The target was a DUF2283 domain-containing protein from Streptomyces. Its site comprised a helical region, part of a β-sheet and an adjoining stretch of loop.

Target sequence: MATWFRTYYEDEDLWLYFEADDEGWAVRQVEVRGRDSRPVTAASLEEVLHLRDHADLAAMGRYERQYGVLAEGPMDGWQDQPQAAEISAEEFERLWAEARQALGNSA

Starting design, an 89-residue minibinder: NNDEEIGELVYLPAGKVEDVAKIVEAYERGVELSEEEKEEIESALERYYKRAKMFAKLFRGFGEEKQAEAYEMLMRIIEEIAEKFKRLQ

Predicted structure:
């Protein structure tokens, strides 16, 4: 069963939103600039794994320049962060859809 | 060293960094690279360095010390590749 949460990375003013699987690993990730709500990342594990299986360095580089780099690792400790909060699947889907549209159009 | 552990903990970025390292090693042996290929190498190294730095801090905040250390080691590997690449030019 998936978990949806957010946290904040102060150094770059980024809100990070994660959809995490049962093992605590990100299957989708959205990053949004806090000041102007501009998306900067919207990457999925499924797409990245597909590219690893079927694409070269240049194709992965194009994906990552467009949609960002996926975080890898267990995120079970997210609840201990002061600005972290669980979010609904519906809110995550809205953030995802908006970020994918914005980042896909700016390619 | 811990290249195998890094690959297991930060699989996707470590694999791409290894691919870049292989290209830089070939360049060192005399394989020609176009200016576009050189720009792509620099762009990839910069991108992965910035992401590794952010993720190291993120995972330290989660209390995931081993994962944070893996990203920090990836930063050092990227620095080494970047330094080598700079010297070849």
């Amino acid at each position: 069963m998936a978990t949806w949460f957010r946290t904040y990375y102060e150094d770059e003013d980024l809100w990070l939103y994660f959809e995490a699987d049962d093992e605590g690993w990100a299957v989708r990730q959205v990053e949004v600039r806090g000041r102007d709500s501009r998306p900067v990342t919207a990457a999925s594990l499924e797409e990245v794994l597909h590219l690893r299986d079927h694409a070269d360095l240049a194709a992965m580089g194009r994906y990552e320049r467009q949609y960002g780099v996926l975080a890898e690792g267990p995120m079970d400790g997210w609840q201990d962060q002061p600005q972290a909060a669980e979010i609904s699947a519906e809110e995550f889907e809205r953030l995802w859809a908006e970020a994918r549209q914005a980042l896909g159009n700016s390619a | 060293n811990n290249d195998e552990e890094i690959g297991e903990l930060v699989y996707l970025p470590a694999g791409k960094v290894e691919d870049v390292a292989k290209i830089v090693e070939a360049y060192e042996r005399g394989v020609e690279l176009s200016e576009e290929e050189k720009e792509e190498i620099e762009s990839a190294l910069e991108r992965y360095y910035k992401r590794a730095k952010m993720f190291a801090k993120l995972f330290r905040g989660f209390g995931e010390e081993k994962q944070a250390e893996a990203y920090e080691m990836l930063m050092r590997i990227i620095e080494e590749i970047a330094e080598k690449f700079k010297r070849l030019q």

Nothing here was measured; every structure and outcome was predicted. Each variant was compared with the baseline, the best design up to that point.

The first variant combined K57I and F62L in binder helix 3. Lys57 had lain against target Tyr9 and formed a salt bridge with Asp11, while Phe62 had contacted target Met75, Gly77, Trp78 and Gln81. Predicted binding went down sharply. Leu62 kept the same partners, but Ile57 retained only Tyr9, and backbone hydrogen bonds from helix 2 to target Glu72 disappeared. These polar losses were the likelier cause.

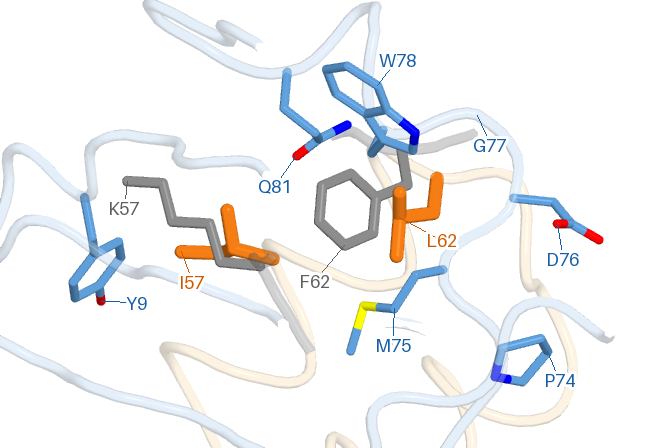
F62L and K57I near target Tyr9, Met75, Trp78 and Gln81, with old side chains gray, new ones orange and target residues blue. Each close-up shows one of several predicted models, with close polar atoms joined by dashes; a bond that most other predictions lack is treated as absent in the text.

Y48F and M54E also altered helix 3, where Tyr48 had hydrogen-bonded to target Glu64 and Met54 had rested on target Tyr9 and Leu16. The pair greatly reduced computed binding. Phe48, lacking the hydroxyl, only grazed the target, and Glu54 left Leu16 and brought a negative charge near target Glu12. Either the missing bond or the repulsion could have been responsible.

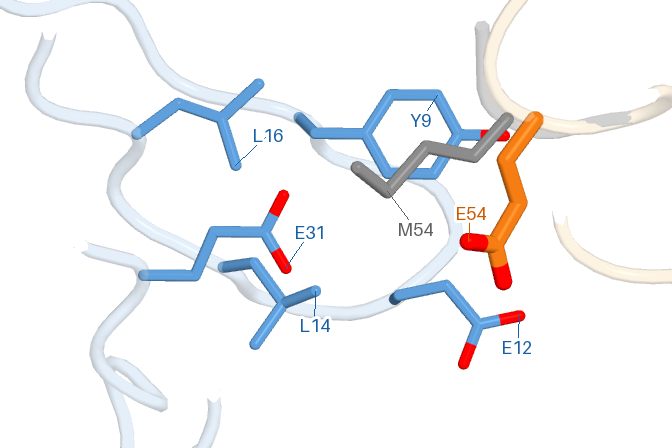
M54E with target Tyr9, Glu12, Leu14 and Leu16.

L12V and E40P replaced a helix 2 leucine that touched target Val48, Arg52 and Glu72, and a helix 3 glutamate paired with target Arg65. Modelled engagement was preserved, and the baseline stood. Neither new residue made a lasting contact, suggesting that the original contacts were dispensable in this design.

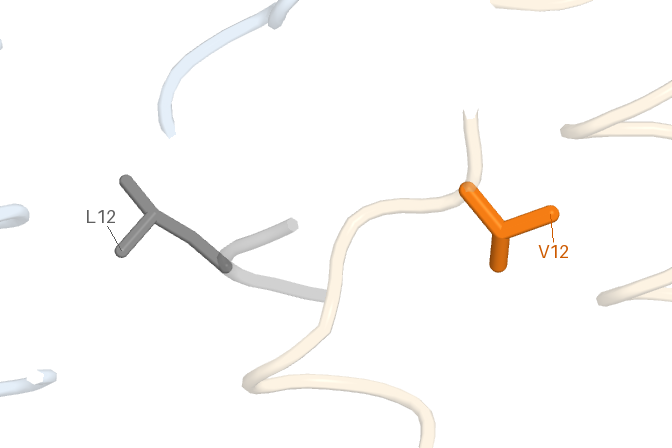
L12V, with the old binder laid onto the new pose and no target residue near enough to draw.

I23S and E64M changed binder Ile23, which had brushed target Leu57, and binder Glu64, a loop residue against target Pro74. This form was predicted to grip about as tightly and was not kept. Ser23 had no stable partner, while Met64 reached target Pro74 and Asp76. Both positions appeared peripheral.

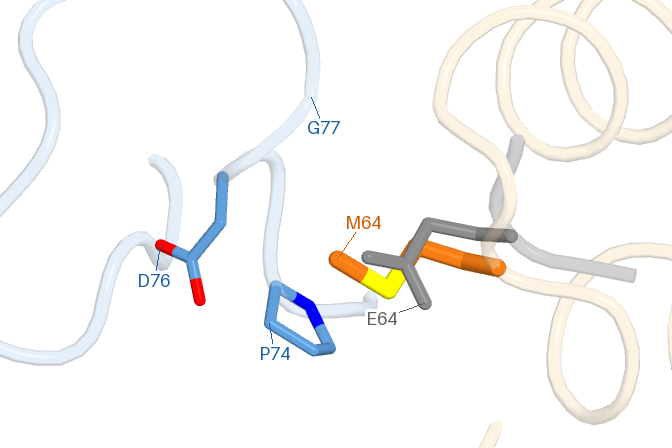
E64M beside target Pro74, Asp76 and Gly77.

F59I and Q67Y faced the target loop. Binder Phe59 had covered target Ala71, Glu72, Gly73 and Met75, and Gln67 in helix 4 had touched Gly73 and Pro74 while bonding to the Glu72 backbone. By the model's reckoning this was a stronger binder, and it became the baseline. Ile59 touched only Gly73, whereas Tyr67 gave up the hydrogen bond and added target Trp25. An aromatic ring against tryptophan and proline plausibly buried more nonpolar surface, although neither substitution was tested alone.

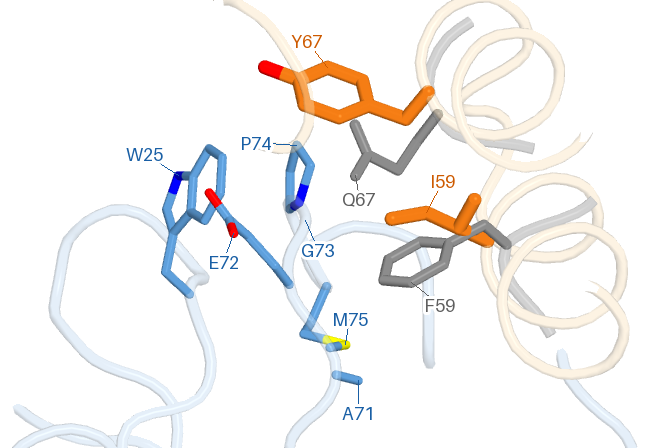
F59I and Q67Y with target Trp25 and the loop from Ala71 to Met75.

L58N and Y71K replaced a leucine resting on target Leu16 and a helix 4 tyrosine bonded to the backbone of target Glu72. Predicted affinity decreased steeply. The binder could not be placed reliably, so no new contacts could be assigned. A polar amide probably suited the hydrophobic strand poorly, and lysine may have failed to replace the tyrosine's bond.

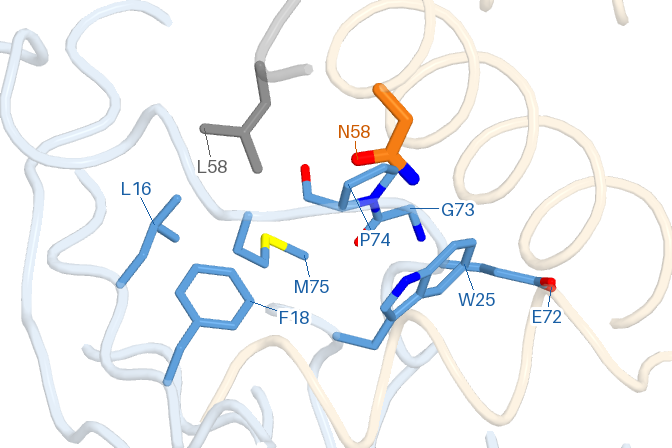
L58N laid onto the earlier design's pose, with target residues including Leu16 and Phe18.

P13M and D19R lay in helix 2, where Pro13 had touched target Glu72 and Asp19 had formed a salt bridge with target Arg52. Computed binding went up, and both were carried forward. Met13 made a backbone hydrogen bond to Glu72, consistent with gaining the amide hydrogen that proline lacks. Arg19 bonded to the backbone of target Ala55 and lay along Asp56 and Leu57. Either could have supplied the gain.

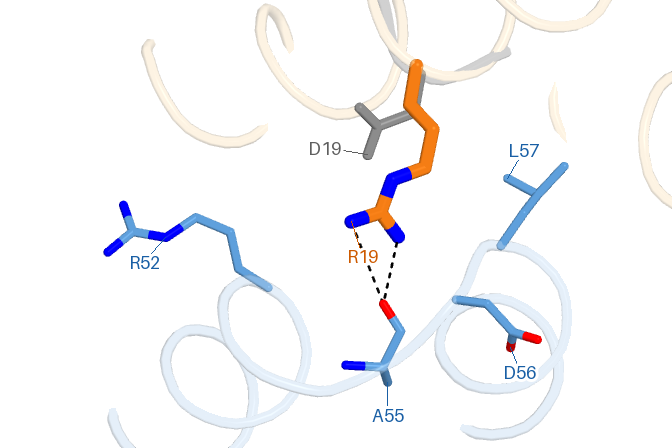
D19R with target Arg52, Ala55, Asp56 and Leu57.

E40Y and R47Q altered two charged residues of helix 3: Glu40 had paired with target Arg65, and Arg47 with target Glu64. The variant reduced predicted binding. Tyr40 lay on target Leu57 and Gly61, and Gln47 bonded to the backbone of target Glu64, but neither salt bridge survived. Since the loss of Glu40 had been tolerated earlier, Arg47 seemed the more important charge.

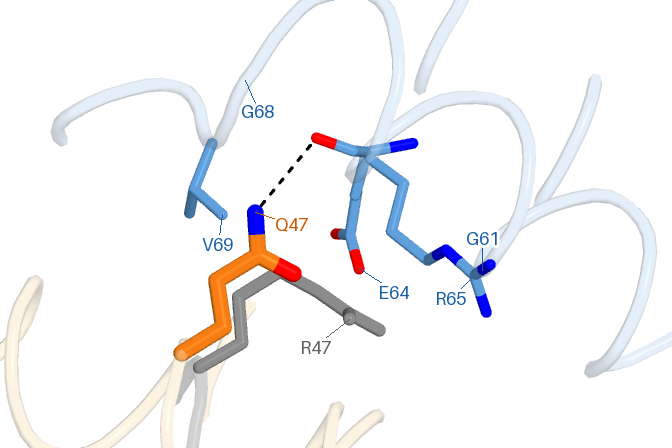
R47Q with target Glu64, Arg65 and Val69.

E40H changed the same glutamate, and F55P replaced a ring seated on target Val69, Leu70 and Ala71. Modelled engagement was severely impaired. His40 touched only target Ala58, and Pro55 held no persistent contact. Proline probably both emptied a hydrophobic site and strained helix 3.

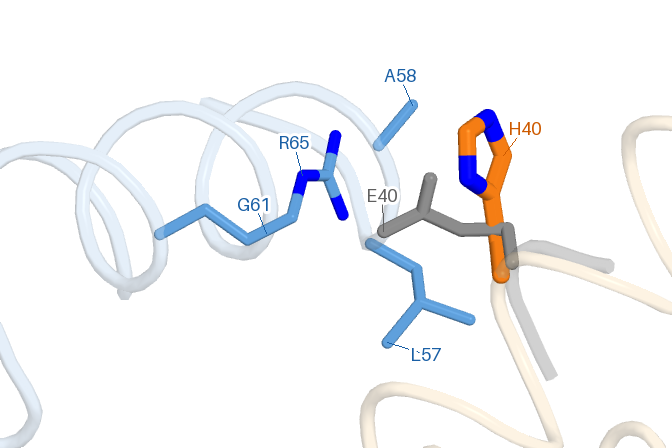
E40H with target Leu57, Ala58, Gly61 and Arg65.

L9A shortened a helix 1 residue that had skimmed target Trp25 and Glu72, while F55L replaced the ring on target Val69 to Ala71. This form was expected to grip less tightly. Ala9 remained marginal, Leu55 reached only Ala71, and binder residues 10 to 12 lost some packing. The smaller side chain at 55, the disturbance near 9, or both may have contributed.

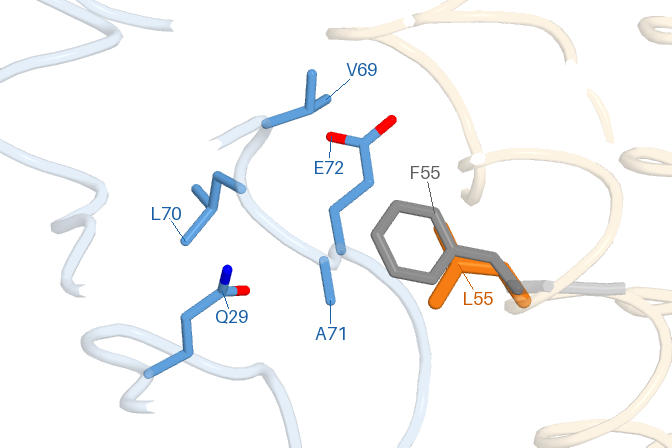
F55L with target Gln29, Val69, Leu70 and Ala71.

F55L was next paired with V10I, at a binder loop residue that had leaned on target Glu72. The model rated this about as good a binder as the baseline, which was retained. Ile10 scarcely met Glu72, and Leu55 again reached only Ala71. Leucine was thus tolerable at 55, implicating L9A or the combination in the preceding loss, though a new bond from binder Arg51 to target Gln29 may have compensated here.

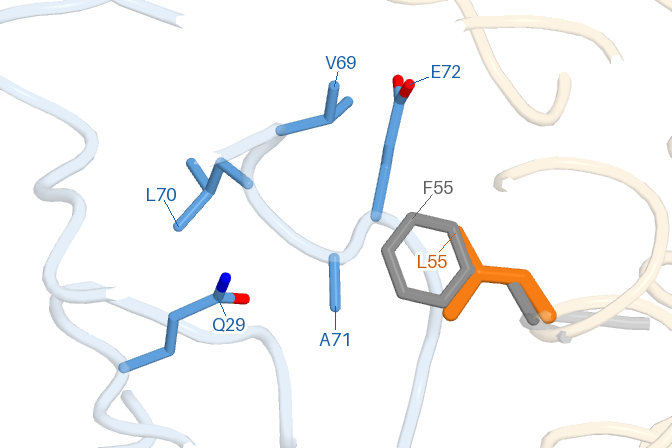
F55L, from the variant with V10I, near target Gln29 and Val69 to Glu72.

I23Y and Y48N replaced an isoleucine touching target Leu57 and the tyrosine bonded to target Glu64. Computed affinity decreased greatly. Tyr23 stayed on Leu57, but the short Asn48 hardly reached the target, and binder Tyr11 lost its contacts. As with Y48F, a large drop accompanied loss of the bond to Glu64, suggesting that both the reach and the hydroxyl of tyrosine mattered.

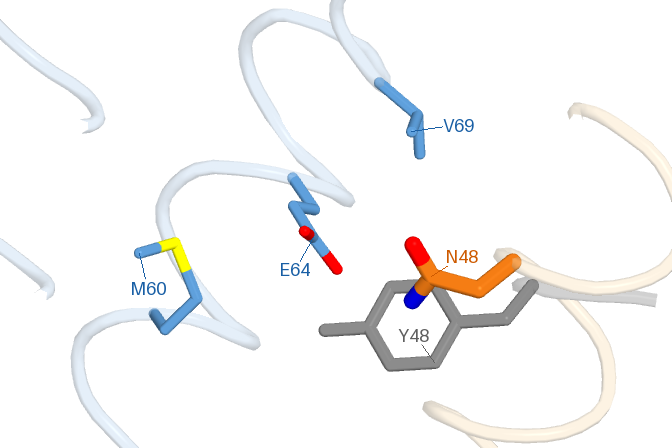
Y48N with target Met60, Glu64 and Val69.

Y11E and F62L changed two binder aromatics, Tyr11 against target Trp25 and Phe62 in the patch around target Trp78. Predicted binding stayed roughly flat, leaving the baseline unchanged. Glu11 kept the backbone bond to target Glu72 and gained a salt bridge with Arg52, while Leu62 preserved the ring's partners. This pointed to K57I as the more damaging substitution in the first variant, although the backgrounds differed.

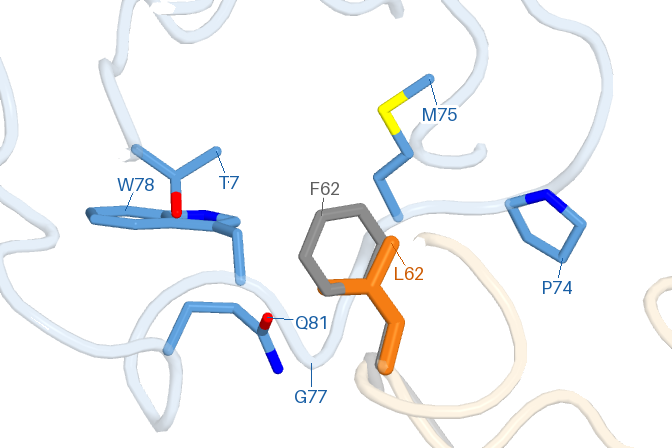
F62L with target Met75, Gly77, Trp78 and Gln81.

K16D and F55M replaced a helix 2 lysine, which had touched target Met60 and paired with Glu64, and the ring on target Val69 to Ala71. The pair reduced modelled binding drastically, and the binder shifted on the target. Asp16 sat near the like charge of target Glu64, and Met55 touched only Ala71. Because similarly reduced contact at 55 had once been tolerated, charge reversal was the likelier cause.

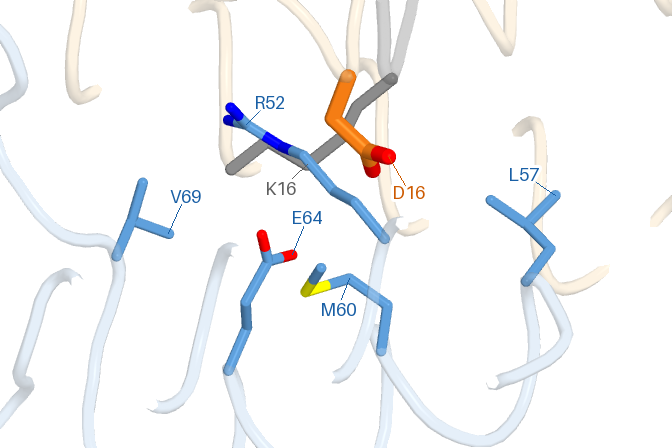
K16D with target Arg52, Met60 and Glu64.

L9I and V20L changed binder Leu9, at the fringe of target Trp25 and Glu72, and Val20, against target Leu57. Predicted engagement was essentially preserved, and neither was adopted. Both new residues kept the old partners, as might be expected of similar aliphatic side chains.

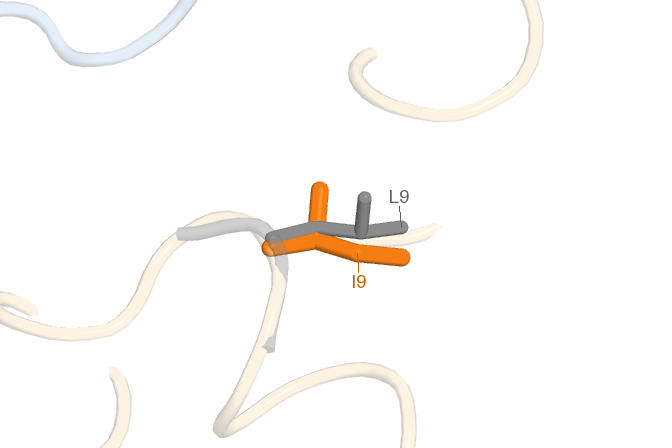
L9I, with no target residue close enough to be shown.

R19W and F55Y replaced the arginine bonded to target Ala55 and the phenylalanine on target Val69 to Ala71. This form was computed to grip about as tightly, so the baseline remained. Trp19 spread over target Arg52, Asp56, Leu57 and Met60. Tyr55 kept the ring's packing and bonded to target Gln29 and the Val69 backbone. The added contacts brought no evident benefit, perhaps being offset by the lost Ala55 bond or the cost of burying a hydroxyl.

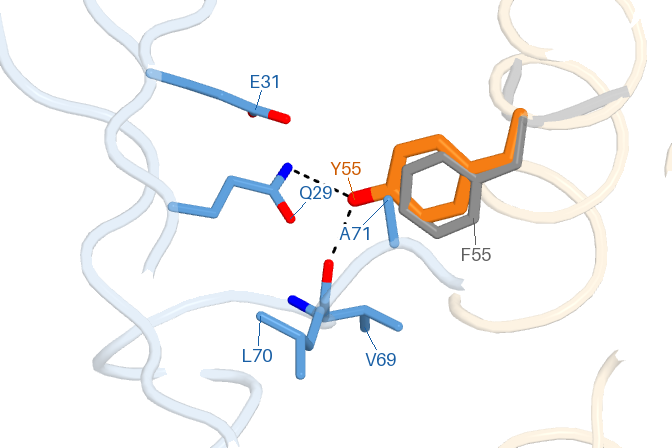
F55Y with target Gln29, Glu31 and Val69 to Ala71.

F55Y was also combined with I59F, restoring the starting residue where Ile59 had touched target Gly73. By the model's reckoning the variant roughly matched the baseline, and it was not carried forward. Tyr55 repeated its hydrogen bonds, and Phe59 regained target Ala71, Glu72 and Met75. Position 59 apparently accepted either residue, hinting that Q67Y had driven the earlier gain.

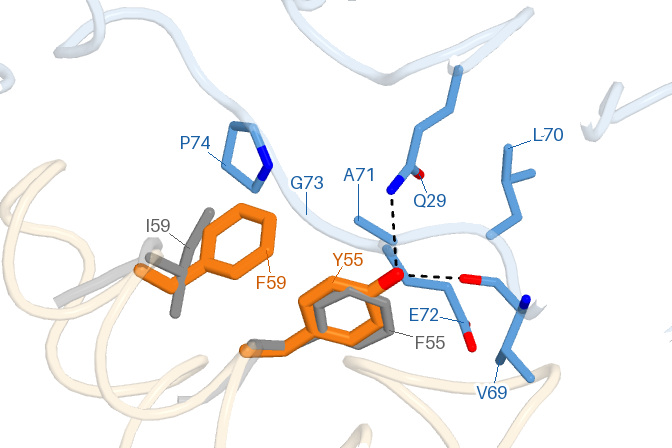
F55Y and I59F with target Gln29 and Val69 to Pro74.

The best design overall carried P13M, D19R, F59I and Q67Y. It was predicted to bind far better than the start, with a confidently modelled interface.

Final sequence: NNDEEIGELVYLMAGKVERVAKIVEAYERGVELSEEEKEEIESALERYYKRAKMFAKLIRGFGEEKYAEAYEMLMRIIEEIAEKFKRLQ

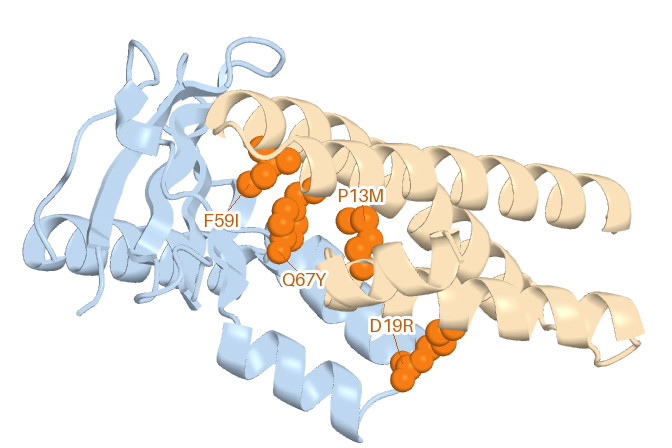
The final complex, with the target pale blue, the binder pale orange and side chains that differ from the start as orange spheres.

The predictions favored a binder that met target Glu64 with positive charges at 16 and 47 and a tyrosine at 48. On the sheet, they favored nonpolar side chains at binder positions 54 and 58 against target Leu16 and its neighbors, with Lys57 pairing with target Asp11. The target loop was best matched by a bulky hydrophobic residue at 55, phenylalanine or leucine at 62, and a tyrosine at 67 reaching target Trp25. Binder Tyr71 and the backbone of residues 11 to 13 hydrogen-bonded to target Glu72, and Met13 with Arg19 was preferred to proline with aspartate.

Because substitutions came in pairs, these assignments remained inferences. The predictions tolerated conservative hydrophobic exchanges at binder positions 20 and 59. They disfavored variants with acidic residues at 16 or 54, proline at 55, loss of the tyrosine at 48, loss of the positive charge at 47 or 57, or polar replacements at 58 and 71 together.